The target is the DNA-directed RNA polymerase M/15kDa subunit domain-containing protein of a Candidatus Bathyarchaeota archaeon.

Target sequence: MPIYYCPECGGELKYESSTKLYVCKACGRVYGFEELKTTREKFLKSIMESDEEKKKKQRKEMVKWWLSKKSGEESS

Starting antibody Fv, numbered sequentially along each chain: VH: QVQLQQSGPELVKPGASVKISCKASGYTFTDYSMNWVKQRPGQGLEWIGRISPGRGITNYSEKFKGKATLTADKSSSTAYMHLSSLTSVDSAVYFCARNSSSRISLTAMGYWGQGTSVTVSS VL: DILLTQSPAILSVSPGERVSLSCRASQSVEQLLHWYQQRTNGSPRPLIKYASVLVSGIPSRFSGSGSGTDFTLNINSVESEDIADYFCQQVFYGPYTFGAGTKLELK

A model of the two together, with the target as the first chain:
């Protein structure tokens, strides 16, 4: 039986067969299986979006620098 | 500068116990989880468990329940691992390792101690 | 427990070569897989987190890819300082588990 850890606090989740829910032994937070899956997907998406935001920021600054140098060469 | 300084090598007889320390500096000790990892030649790395001093949470790999006990002293920023009833299979290098972020689960182990060698000799 | 199988066990290369190290999980761990480097007599250090995110301070010659069960660590031009053992780790299920490692050595 795989062990799930609480996405929020890290405590061990206990499956309660009567309710079909996962309950954190440490913080008491309750998850359905679909909710656990969705919470992990949101976490991963947040990490991937942060990387893309960093890359966009770097690209934006590089383009801004290039446009600054190009405008010094071009009249408009 | 996050640093984790572990206690020195241990040479012990079968049946004895050891307590390994991991002194943390360069960060707020209670904000991060501390993991413990065992390494034997040819056996790779085994996760023993973790302690989250700020939240009072411990997690153990089932293999190490009854073998390892994890504690922490907040006032000295020191994590401890007690290993009991030592046998030859417990001979290994043991690492403490802090999570990369204050998130307790799903994160990499970002900072590692230098390792503590435990040798159990008959 | 989730088994992580790393291959090859030992990889011999010349400086400048591109290498790929494999990690295969017995069940899907999605992207919750991390890679570590351990030099001789050293402690592990993280290289790649979440399958593909390069750790701050790690050279850009390192990259990671994959999701689910099949993962790859790439070094696009091996340097002598890259001689080490490489481990994958899953954090999707407890207990967390590591692969047995790949030893990267020079020819």

Every structure and effect described here is computed, and none has been measured.

Introduced into the starting design, which is the first reference, light-chain P95T produces a predicted loss in binding. The proline, in CDR-L3, only grazes target I3 and Y5, yet threonine leaves the complex without a reliable pose. Proline restricts the backbone, so its role may be to shape the loop. The mutation is dropped.

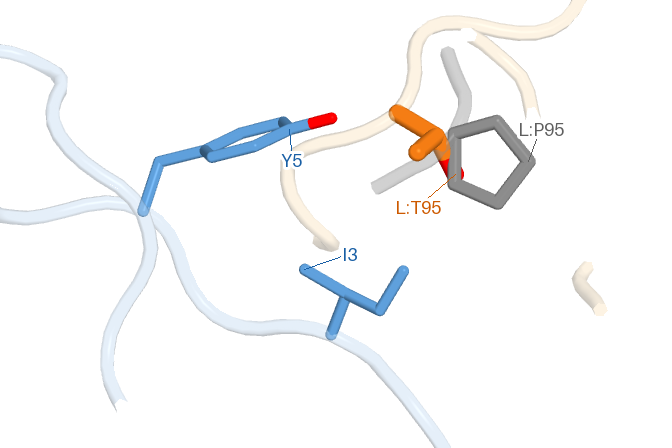
Light-chain P95T laid onto the earlier pose near target I3 and Y5, with the old side chain gray, the new one orange and target residues blue. These views use one predicted model apiece and draw its polar contacts as dashes; the text goes by what most predictions agree on, which may be fewer bonds.

For the heavy-chain S105N + light-chain F92V candidate, predicted affinity improves greatly. In CDR-H3, asparagine keeps serine's hydrogen bond to the target C6 backbone. In CDR-L3, valine still lies against target R40 but loses a backbone hydrogen bond to it. Heavy-chain L106 and light-chain L32 now also meet R40, and light-chain E30 forms a salt bridge with it, while heavy-chain I57 leaves target C9 and A26. Better enclosure of R40 may explain the gain, though neither mutation can be credited alone. The candidate becomes the reference.

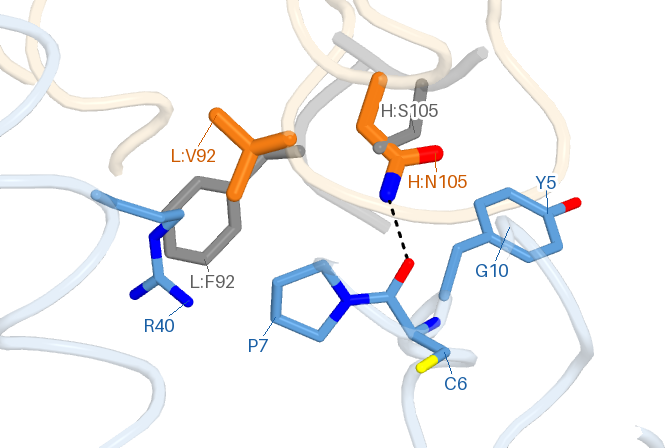
Heavy-chain S105N + light-chain F92V with target Y5, C6, P7, G10 and R40.

Under light-chain S52D, computed affinity moves downward. The CDR-L2 serine merely brushes target M48, whereas aspartate brings a negative charge close to target D51. Repulsion between the carboxylates is the likely cost, and serine stays.

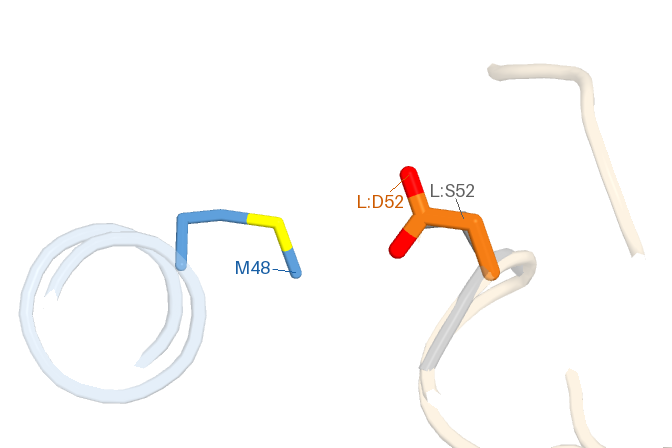
Light-chain S52D beside target M48.

The binder bearing light-chain Q31N is predicted to hold the target less well than the reference. The CDR-L1 glutamine rests on target helix residues L44 and M48. Asparagine, one methylene shorter, reaches only L44, which suggests that length matters here. Heavy-chain R55 also loses its hydrogen bond to the target E8 backbone. Glutamine is retained.

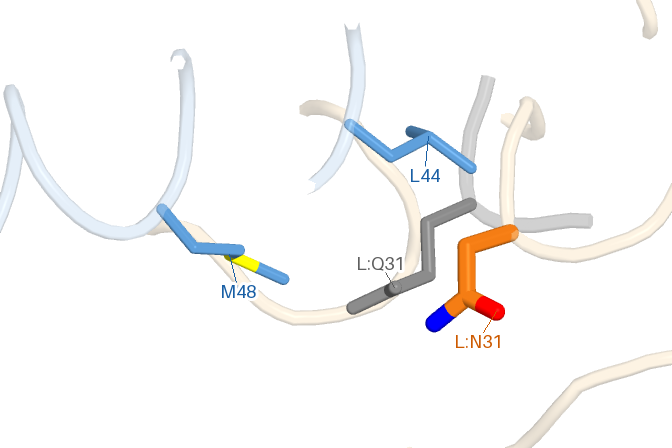
Light-chain Q31N with target L44 and M48.

Introduced into the reference, heavy-chain R103L + light-chain Y96A produces a large predicted loss in binding. The CDR-H3 arginine lies against target F43, and the CDR-L3 tyrosine against target Y5. With both shortened, no dependable pose emerges. Weakening separate parts of the interface at once may be responsible, but this candidate cannot apportion the loss. Both mutations are discarded.

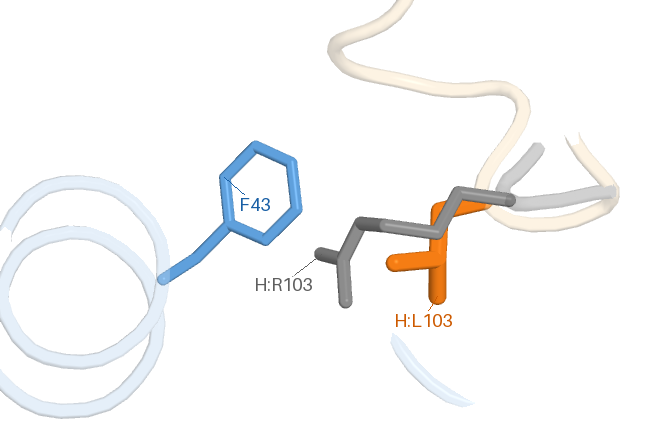
Heavy-chain R103L beside target F43.

For the light-chain Y93V candidate, modelled affinity improves. Tyrosine and valine both sit against target P2 and Y4, so the contacts do not explain the gain. They do suggest that a compact hydrophobic side chain suffices at this CDR-L3 position. V93 joins the reference.

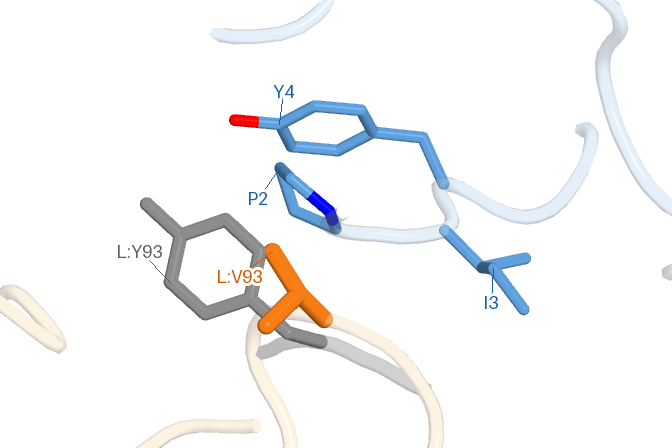
Light-chain Y93V with target P2, I3 and Y4.

Under light-chain L32Y, predicted affinity moves upward. The CDR-L1 leucine touches target R40 and L44. Tyrosine lies against R40 and F43 and hydrogen-bonds to the backbone of R40 and L44, while light-chain Y50 gives up its contact with L44. The broad ring plausibly covers this face of the helix more fully. Y32 is carried forward.

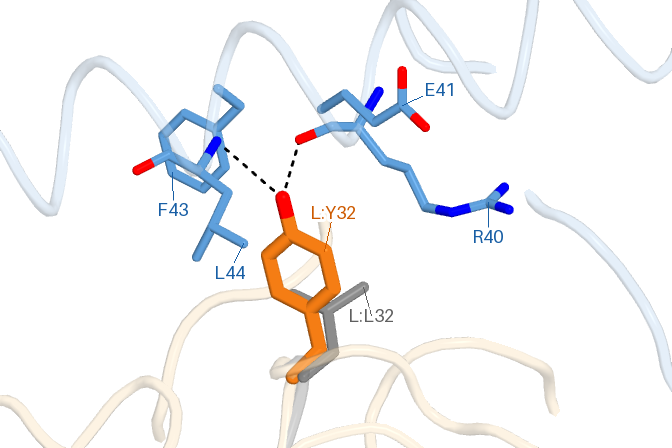
Light-chain L32Y with target R40, E41, F43 and L44.

The binder bearing light-chain G94S is expected to bind far more weakly than the reference. The CDR-L3 glycine makes a backbone-to-backbone hydrogen bond with target I3. Serine preserves it, touches I3 and Y5, and adds a hydrogen bond to Y5. However, heavy-chain R50, heavy-chain N105 and light-chain Y32 lose their hydrogen bonds to the backbone of target G10, C6 and L44, respectively. Even a small side chain here appears to unseat the target, so glycine stays.

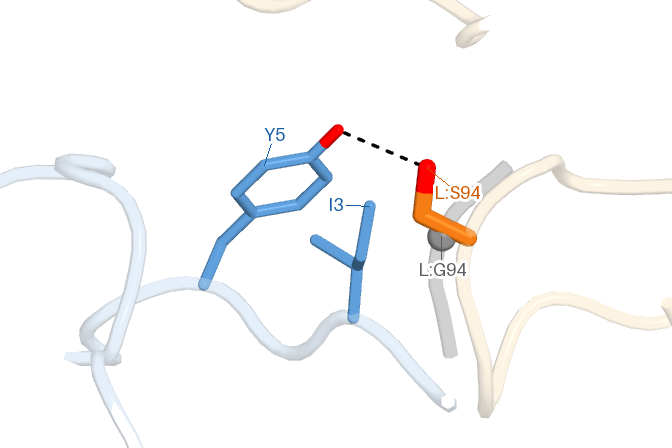
Light-chain G94S with target I3 and Y5.

Placed in the reference, light-chain Y50N produces a large loss in computed binding. The CDR-L2 tyrosine lies across target F43 and I47, whereas asparagine meets L44 instead. Light-chain Y32 also shifts, losing F43 and trading its hydrogen bond to the L44 backbone for one to target E41. A short polar group seems a poor cover for this hydrophobic patch, and the mutation is dropped.

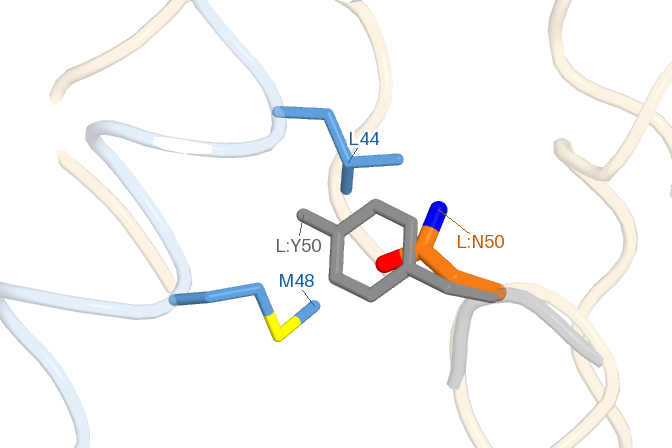
Light-chain Y50N near target L44 and M48, with the old binder laid onto the new pose.

For the light-chain Y96N candidate, predicted affinity declines. Tyrosine rests against target Y5, but asparagine makes no lasting contact, and heavy-chain R50 loses its hydrogen bond to the target G10 backbone. Together with the earlier candidate containing alanine here, this suggests that reaching Y5 takes a large side chain. Tyrosine remains.

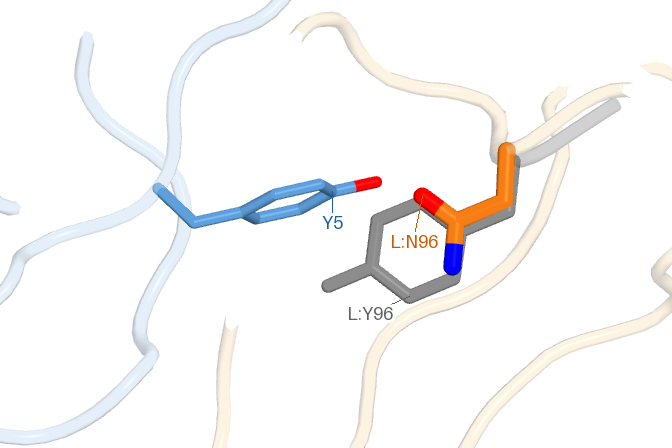
Light-chain Y96N beside target Y5.

Under light-chain Y32F + V53L, computed affinity barely moves. Phenylalanine gives up tyrosine's hydrogen bonds but lies against target R40, F43 and L44. In CDR-L2, leucine touches target M48 and D51 just as valine does. Unless the mutations offset each other, the ring at light-chain position 32 matters more than its hydroxyl. The reference is unchanged.

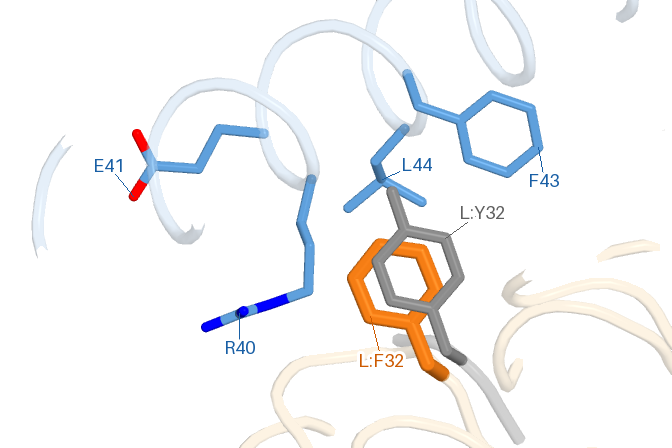
Light-chain Y32F with target R40, E41, F43 and L44.

The binder bearing light-chain Y50T is predicted to grip the target far less well than the reference. Like asparagine, threonine meets target L44 in place of F43 and I47. Heavy-chain I57 gains contacts, but heavy-chain N59, I104 and L106 lose their links to target G10, C9 and F43, respectively. Tyrosine, which is kept, may help position the whole interface.

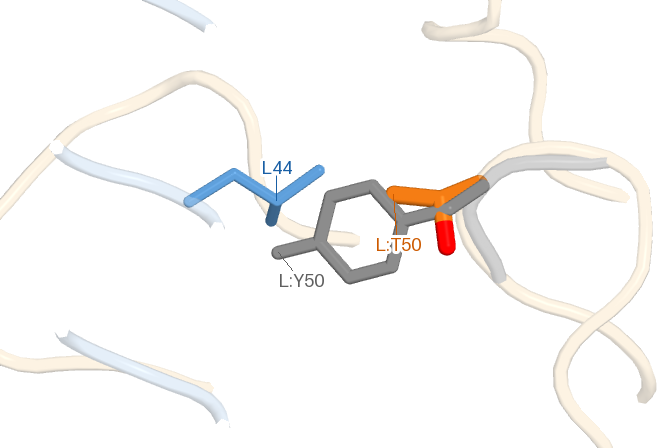
Light-chain Y50T near target L44, with the old binder laid onto the new pose.

Introduced into the reference, light-chain Y50F + G94I produces a large predicted loss in binding. The pose shifts, and phenylalanine lands on target L44 and M48, away from F43 and I47. Isoleucine keeps the backbone bond to target I3 and touches Y5, while heavy-chain N59 loses Y5 and heavy-chain R103 loses F43. Crowding at light-chain position 94 would fit the serine result, but the missing tyrosine hydroxyl may also matter. Neither mutation is kept.

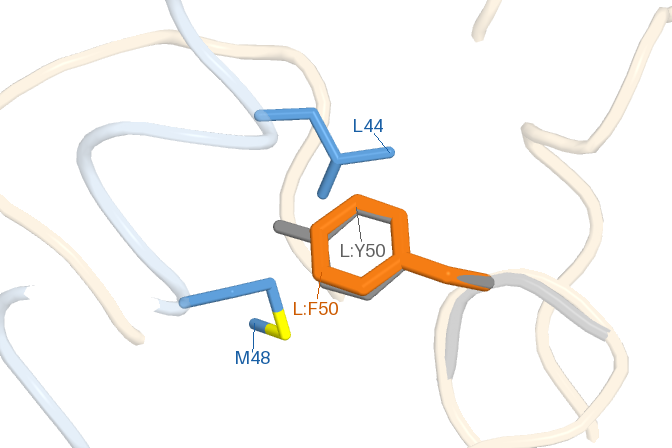
Light-chain Y50F near target L44 and M48, with the old binder laid onto the new pose.

For the heavy-chain R55K + light-chain V53I candidate, modelled affinity holds about steady. In CDR-H2, arginine and lysine alike only skim target E8 and C9. Isoleucine keeps valine's contacts with target M48 and D51 and adds I47. Both positions appear to tolerate conservative changes, and the reference stands.

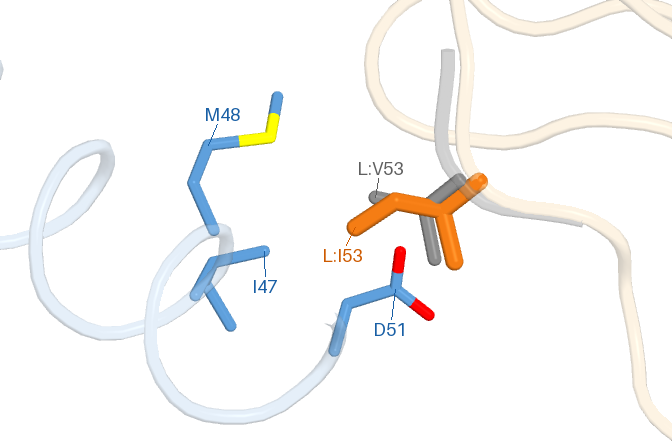
Light-chain V53I with target I47, M48 and D51.

Under heavy-chain R50H, predicted affinity moves downward. The CDR-H2 arginine lies against target Y5 and hydrogen-bonds to the G10 backbone. Histidine holds neither contact, probably because it is too short, and heavy-chain N105 loses its bond to target C6. Arginine is retained.

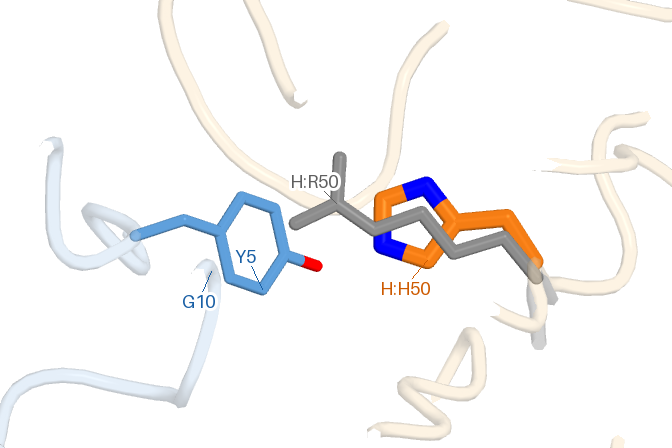
Heavy-chain R50H with target Y5 and G10.

The binder bearing heavy-chain L106F + light-chain V53R is expected to bind less well than the reference. In CDR-H3, phenylalanine meets target R40 and F43 as leucine does. Arginine exchanges valine's contacts with target M48 and D51 for a hydrogen bond to the I47 backbone, and puts a positive charge near target K54. Light-chain Y32 also loses its bond to target L44. Repulsion is a plausible cause, although the larger ring may contribute. Both mutations are dropped.

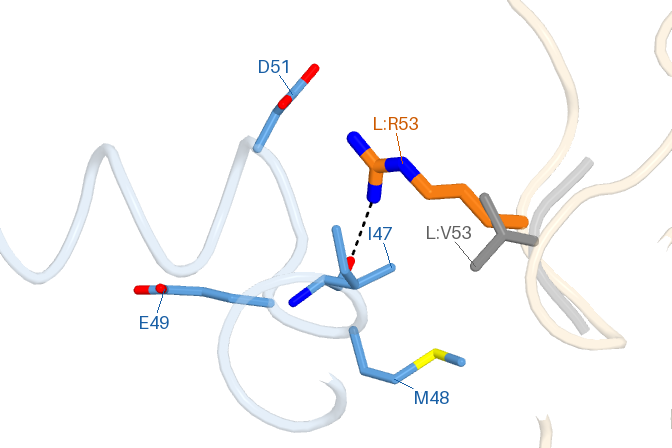
Light-chain V53R with target I47, M48, E49 and D51.

Placed in the reference, heavy-chain N105I produces essentially no net change in predicted binding. Asparagine's hydrogen bond to the target C6 backbone gives way to isoleucine's nonpolar contacts with target Y5 and P7, which apparently compensate. Asparagine stays.

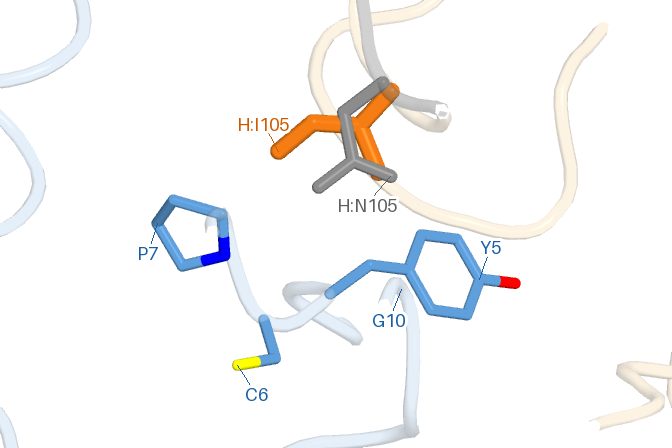
Heavy-chain N105I with target Y5, C6, P7 and G10.

The best design overall carries heavy-chain S105N and light-chain L32Y + F92V + Y93V. It is predicted to bind far better than the starting antibody, with a confidently modelled interface.

Final sequence: VH: QVQLQQSGPELVKPGASVKISCKASGYTFTDYSMNWVKQRPGQGLEWIGRISPGRGITNYSEKFKGKATLTADKSSSTAYMHLSSLTSVDSAVYFCARNSSSRINLTAMGYWGQGTSVTVSS VL: DILLTQSPAILSVSPGERVSLSCRASQSVEQYLHWYQQRTNGSPRPLIKYASVLVSGIPSRFSGSGSGTDFTLNINSVESEDIADYFCQQVVVGPYTFGAGTKLELK

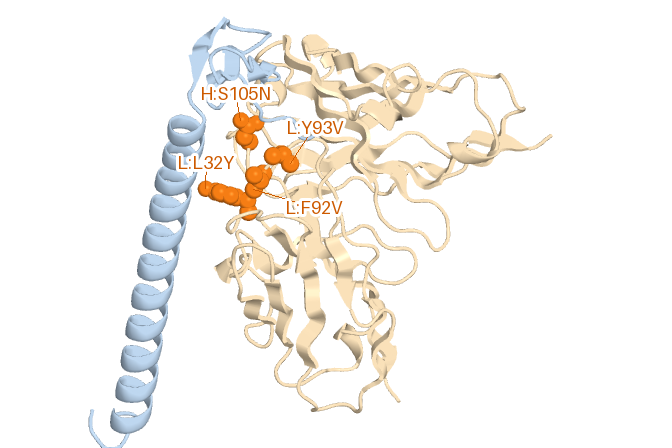
The final complex, with the target pale blue, the binder pale orange and side chains that differ from the start as orange spheres.

The predictions favor a binder that holds both the target's helix and its N-terminal loop region. On the helix, they favor an aromatic ring at light-chain position 32 against target R40 and F43, and light-chain Y50 across F43 and I47. Light-chain E30 supplies a negative charge for R40, light-chain Q31 reaches L44, and heavy-chain R103 and L106 flank F43. An aliphatic residue suits light-chain position 53, beside M48.

In the loop region, they favor a compact valine at light-chain position 93, glycine at 94 for a close backbone approach to target I3, proline at 95, and tyrosine at 96 against target Y5. Heavy-chain R50 provides the length to reach the G10 backbone, with heavy-chain N59 and I104 also contacting this loop. Heavy-chain position 105 accepts either asparagine's hydrogen bond or isoleucine's packing.

The predictions disfavor any added side chain at light-chain position 94, and shortening of light-chain Q31, Y50 or Y96 or heavy-chain R50. They also argue against negative charge near target D51 and, less certainly, positive charge near target K54.